# Mutations in a nanobody designed against a MoaF-like domain protein

The target was a MoaF-like domain-containing protein from Bacteroidota.

Target sequence: MKKVIFIIMILTTIISCKNQNESKDELTEMEKGRPKETVSLSGKSFEYNYGDYVYEVNFKSETTLHWKCVKGNEKGREADETYSKQKLNNYTLFISWVEEDGLGVSQVINLKNNTVNTFLKIGKEIIPIAGTIHELQKLDE

Starting nanobody, numbered sequentially along the chain: EVQLVESGGGLVQAGESLRLSCAASGSTDNLLLMGWYRQPPGKQREGVAAINFLDQTRYAESVKGRFAISKANAKNTVYLQMNSLRPEDTAVYYCKVWHYNDDYWGQGTQVTVSS

Computed backbone of the complex, before any changes:
Amino acid sequence: MKKVIFIIMILTTIISCKNQNESKDELTEMEKGRPKETVSLSGKSFEYNYGDYVYEVNFKSETTLHWKCVKGNEKGREADETYSKQKLNNYTLFISWVEEDGLGVSQVINLKNNTVNTFLKIGKEIIPIAGTIHELQKLDE
Amino acid sequence: EVQLVESGGGLVQAGESLRLSCAASGSTDNLLLMGWYRQPPGKQREGVAAINFLDQTRYAESVKGRFAISKANAKNTVYLQMNSLRPEDTAVYYCKVWHYNDDYWGQGTQVTVSS
């Protein structure tokens, strides 16, 4: 038993050194993996699926978007918005705008996990909604 | 500018039902939040129920399971169905909408529930 453990310990030590170096290298790679360029929404369209309400959002530029409700109570409504953004990491953006009717929108978009988490602001009320986000493919445009 | 007209108040006995209506007119595009408030005798105005443009509803704990808020968007009207009324529900009931960063209130309708 202990002599077999001795042989295993030598093998474990070699594996442990490799694992520690690999773990260290992985950690260093993760630390160096900080964003080198901002993930861009510009020129892309997305489906925001909150379940009972679904929106198509076209990011026309780094500061403008167009949204359209395709499912839910406001189906058929659409508008252009000027938005602001903060890059949280390579796959995650925090974006916000205020609509002409005074509705505030703040959301975190995670393109790695395909999630969107949104706070809607109506006066003093804050309404959390969450859903999925998927890029829409354009064949002709 | 939004004008609100409440109707459906009155005198009822405990255990009966009433349905309040609030019709909005004027600039009624994008009514994002609508609700009912009440002011019991000698008390401050308190929230009763609210409905937003996503049809999410909220209720004061004292009315949950007895009251139901709904809306008819085509009529710009919000309703409050009040079932199993109690003397404690006696109040002036006000409709409120939030529209383009302003609150608009109706003039109120009296609900009186006798024991």

All structures and changes in binding described here came from computational predictions of the interface, and none was measured.

1. Mutating leucine 33 to phenylalanine in CDR1 was predicted to be neutral. The leucine had rested against the target's Ile122 and Glu125, whereas the ring kept only Glu125. A larger hydrophobic side chain apparently fitted here without adding anything, and the starting design remained the baseline.

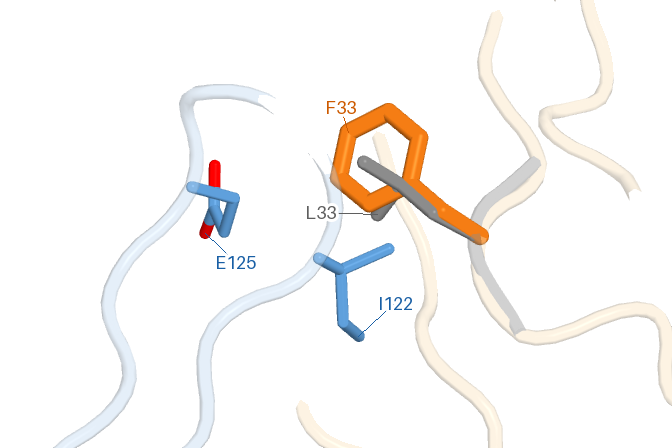
Leucine 33 to phenylalanine beside Ile122 and Glu125, with the old side chain in gray, the new one in orange and target residues in blue. Dashes in these pictures mark polar contacts in a single prediction; the text counts only contacts that most of the models share.

2. In CDR2, phenylalanine 53 to isoleucine was strongly disfavored by the calculation. The ring had lain against the target's Glu74, Leu103, Leu120 and Ile122, while its backbone hydrogen-bonded to Asn73. The variant could not be placed reliably on the target. Isoleucine is also hydrophobic, but was probably too small and differently shaped to span this largely nonpolar patch.

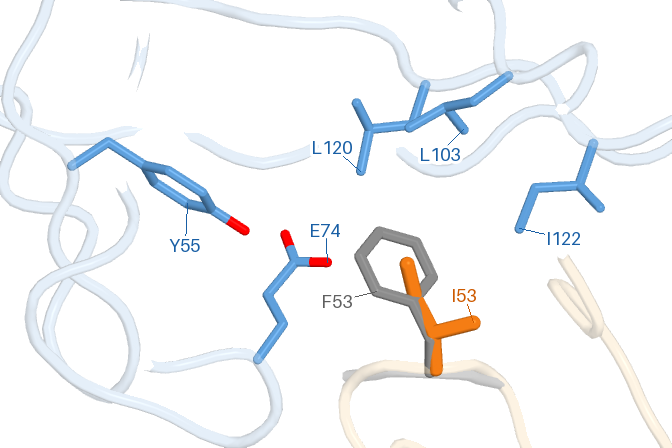
Phenylalanine 53 to isoleucine, overlaid on the baseline pose, with the target's Tyr55, Glu74, Leu103, Leu120 and Ile122.

3. Leucine 32 to isoleucine, in CDR1, came out far behind in the prediction. The leucine had touched Leu103 and Ile122 on the same target patch, and its isomer yielded no dependable binding arrangement. Since the two are equal in size, branching next to the backbone may have spoiled the fit or distorted the loop.

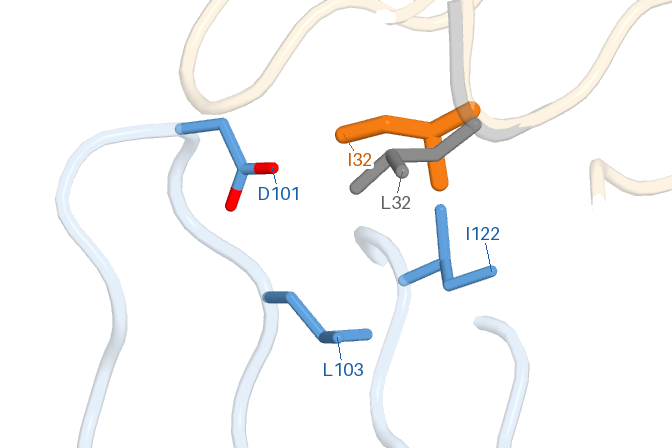
Leucine 32 to isoleucine, superimposed on the baseline pose, near the target's Asp101, Leu103 and Ile122.

4. The mutation of leucine 33 to isoleucine was predicted to weaken binding greatly. The model no longer settled on a position for the nanobody, so the fate of the contacts with the target's Ile122 and Glu125 was unclear. Phenylalanine, which like leucine branches farther from the backbone, had been tolerated, suggesting that shape mattered as well as hydrophobicity.

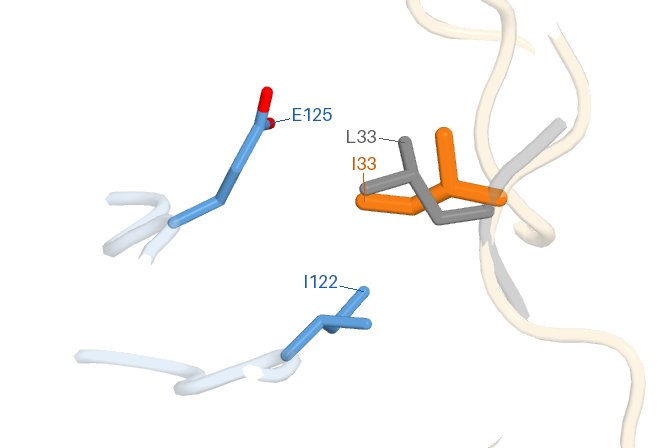
Leucine 33 to isoleucine, placed in the baseline pose, with the target's Ile122 and Glu125.

5. Changing tyrosine 100 to lysine in CDR3 was predicted to be deleterious. The tyrosine had lain along the target's acidic loop residues Glu100 and Asp101. Lysine formed a salt bridge with Glu100, kept touching Asp101 and made a backbone-to-backbone hydrogen bond with it, while the nanobody's Asn30 and Leu32 also gained contacts. These gains did not explain the outcome, although an exposed salt bridge may be worth less than the broad face of a ring.

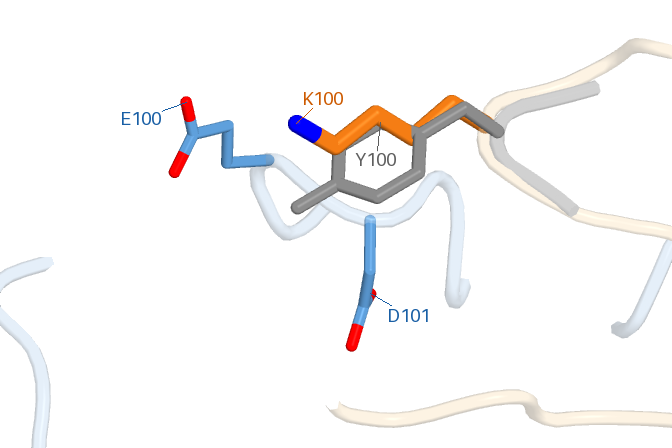
Tyrosine 100 to lysine next to the target's Glu100 and Asp101.

6. Tryptophan 98 to leucine, also in CDR3, came out behind the baseline in the prediction. Tryptophan had covered the target's Gly102, Ile122 and Gly123, but leucine reached only Ile122. The nanobody's Leu33 also lost its contacts, and its Asn52 shifted from the target's Ile127 to Ile122. Glycines leave the backbone exposed, and a flat ring probably covered that surface better than a short aliphatic group.

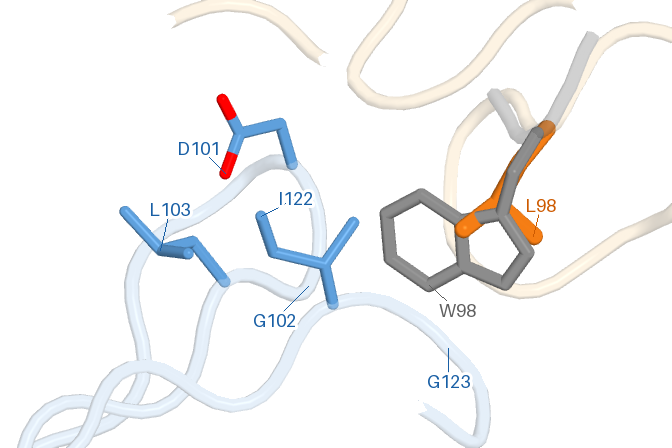
Tryptophan 98 to leucine among the target's Asp101, Gly102, Leu103, Ile122 and Gly123.

7. The calculation disfavored leucine 32 to arginine. The arginine kept the contact with the target's Leu103 and formed salt bridges with Glu74, Glu99 and Asp101, but it gave up Ile122 and approached the positively charged Arg77. The nanobody's Trp98 also lost Gly102 and Ile122. Reaching the acidic cluster from this position seemed to cost more in hydrophobic packing than it returned.

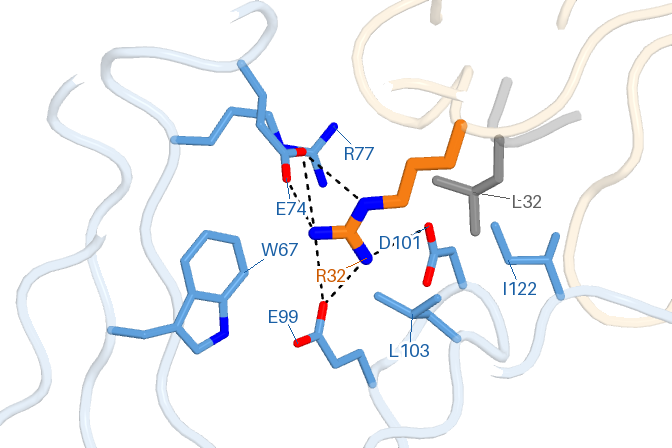
Leucine 32 to arginine, with the target's Trp67, Glu74, Arg77, Glu99, Asp101, Leu103 and Ile122.

8. Replacing tyrosine 100 with leucine was predicted to be strongly deleterious. Leucine still touched the target's Asp101 but no longer Glu100, and the nanobody's Asn30 and Leu32 adjusted around Asp101. Having neither tyrosine's ring nor lysine's charge, it was plausibly a poor partner for an acidic loop, though the modest contact changes did not account for so large an effect.

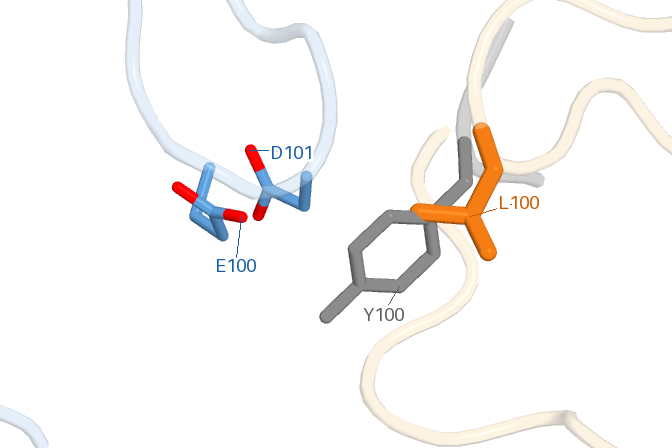
Tyrosine 100 to leucine beside the target's Glu100 and Asp101.

9. With leucine 33 changed to serine, the design fell far behind in the prediction. No trustworthy complex emerged. A small hydroxyl-bearing side chain presumably could not replace the nonpolar bulk that leucine had set against the target's Ile122 and Glu125.

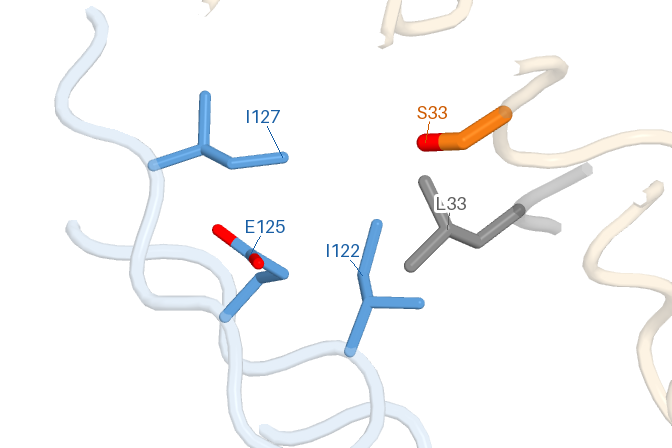
Leucine 33 to serine, overlaid on the baseline pose, near the target's Ile122, Glu125 and Ile127.

10. Tyrosine 100 to glycine was predicted to weaken binding. The ring's contacts with the target's Glu100 and Asp101 gave way to a main-chain hydrogen bond with Asp101, and the nanobody's Asn30 lost its hydrogen bond to the target's Arg77. Glycine and lysine both made that main-chain bond and both fared less badly than leucine, so it may have partly offset the missing ring.

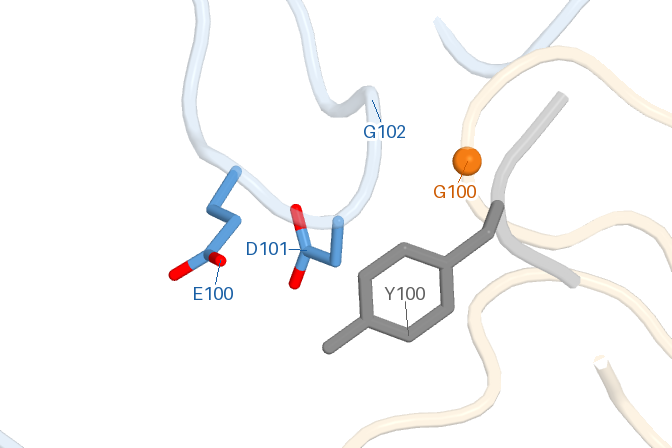
Tyrosine 100 to glycine, with the target's Glu100, Asp101 and Gly102.

11. The calculation heavily disfavored arginine 58 to serine in CDR2. Arginine had formed a salt bridge with the target's Glu125, whereas the short, uncharged serine made no persistent contact. The charge pair probably helped to hold the nanobody in place at this side of the site.

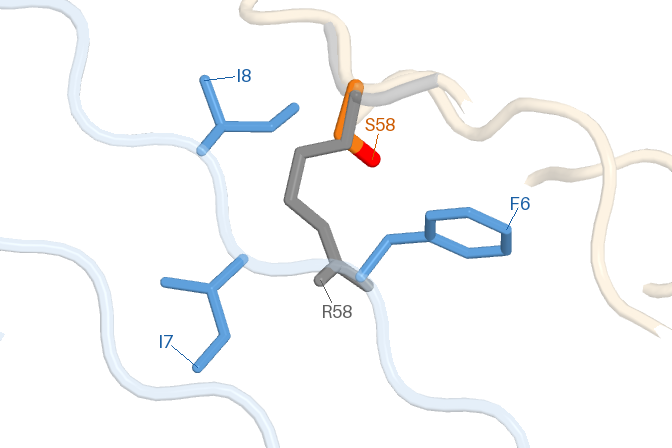
Arginine 58 to serine, with the baseline nanobody superimposed on the variant's pose and the target's Phe6, Ile7 and Ile8 drawn.

12. Leucine 33 to histidine was predicted to be highly deleterious. The position of the nanobody became uncertain, leaving no new contacts to compare with those leucine had made with the target's Ile122 and Glu125. Histidine resembles the tolerated phenylalanine in shape but is more polar. Together, the variants suggested that position 33 needed a hydrophobic side chain that did not branch next to the backbone.

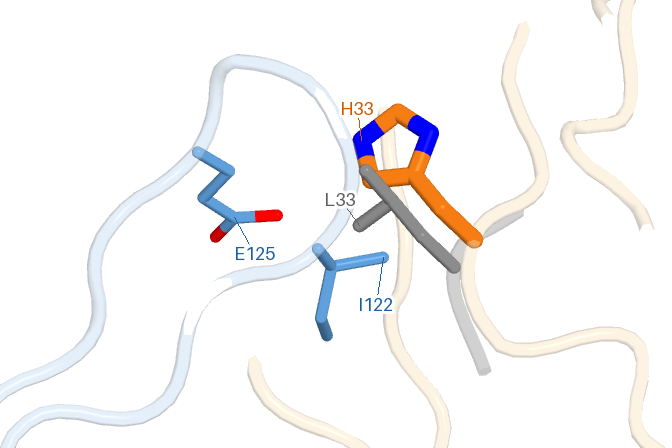
Histidine in place of leucine 33, shown with the target's Ile122 and Glu125.

13. Asparagine 30 to arginine, in CDR1, was favored by the calculation. Asparagine had hydrogen-bonded to the target's Arg77 and touched Asp101, whereas arginine formed salt bridges with Glu74, Glu99 and Asp101. It also lay against Arg77, but that like charge may have been eased by a new salt bridge from the nanobody's Asp29 to Arg77. The acidic cluster was the one reached in step 7, yet here the nanobody's Leu32 and Trp98 kept their hydrophobic contacts, which probably explained the difference. This variant became the baseline.

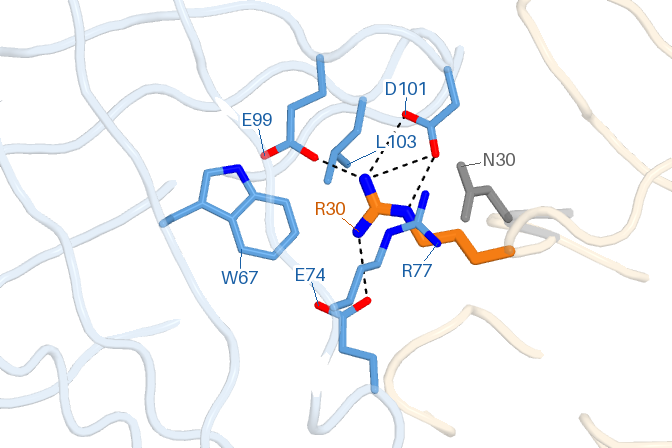
Asparagine 30 to arginine, with the target's Trp67, Glu74, Arg77, Glu99, Asp101 and Leu103.

14. On the baseline carrying Arg30, asparagine 52 to phenylalanine in CDR2 was predicted to strengthen binding. Asparagine had touched only the target's Ile127, while the ring extended across Ile122, Glu125 and Ile127. The nanobody's Asp55 gained a hydrogen bond to the target's Tyr53 and its Gln56 met Ile127, although its Leu33 lost Glu125. Covering these isoleucines with a nonpolar ring instead of an amide was the likely benefit, and the mutation was carried into the baseline.

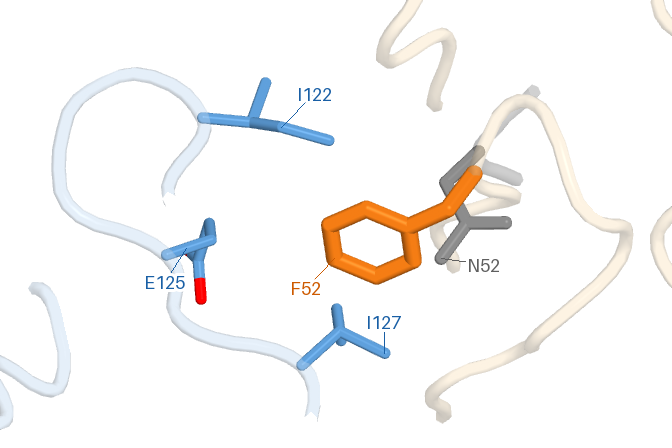
Asparagine 52 to phenylalanine against the target's Ile122, Glu125 and Ile127.

15. Tryptophan 98 to tyrosine, made on the baseline with Arg30 and Phe52, came out about level in the prediction. Tyrosine lost the target's Gly102 but kept Ile122 and Gly123, and added a hydrogen bond to the Gly123 backbone. Taken with the leucine of step 6, this suggested that either aromatic ring could serve here. The baseline kept its tryptophan.

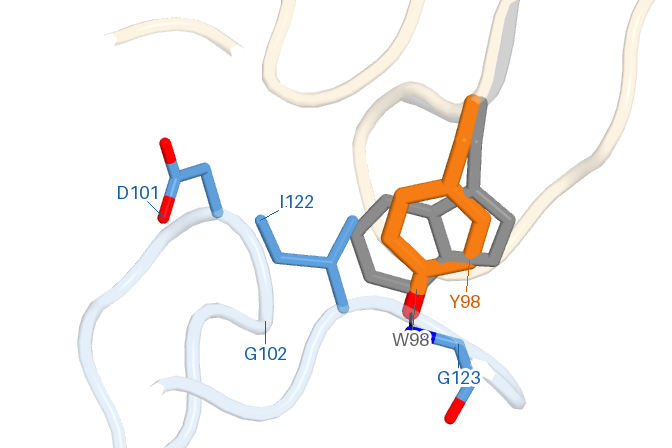
Tryptophan 98 to tyrosine near the target's Asp101, Gly102, Ile122 and Gly123.

The best design overall combined asparagine 30 to arginine with asparagine 52 to phenylalanine. It came out far ahead of the starting nanobody in the prediction, and its interface was modelled with confidence.

Final sequence: EVQLVESGGGLVQAGESLRLSCAASGSTDRLLLMGWYRQPPGKQREGVAAIFFLDQTRYAESVKGRFAISKANAKNTVYLQMNSLRPEDTAVYYCKVWHYNDDYWGQGTQVTVSS

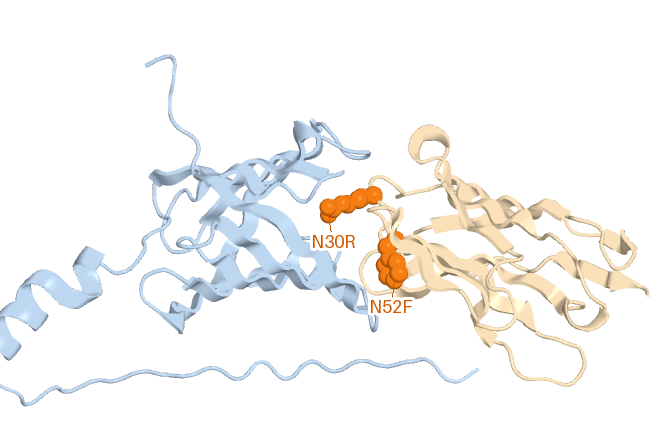
The final complex, with the target in pale blue, the nanobody in pale orange and the side chains that differ from the start as orange spheres.

The predictions favored a binder that covered the target's hydrophobic strand residues Leu103, Leu120, Ile122 and Ile127 with closely fitting side chains. On the nanobody this meant phenylalanine at 52 and 53, leucine at 32, and leucine or phenylalanine at 33. In CDR3, they favored tryptophan or tyrosine at 98, over the target's Ile122 and Gly123, and tyrosine at 100, along its Glu100 and Asp101.

Around this core, the calculation preferred arginine at nanobody position 30, facing the target's Glu74, Glu99 and Asp101, and at 58, facing its Glu125. The changes to avoid, on these predictions, were isoleucine at 32, 33 or 53, polar residues at 33, the loss of the ring at 98 or 100, and the loss of Arg58. A new salt bridge was favored where it replaced a small polar side chain, and disfavored where it displaced a leucine or tyrosine already lying against the target.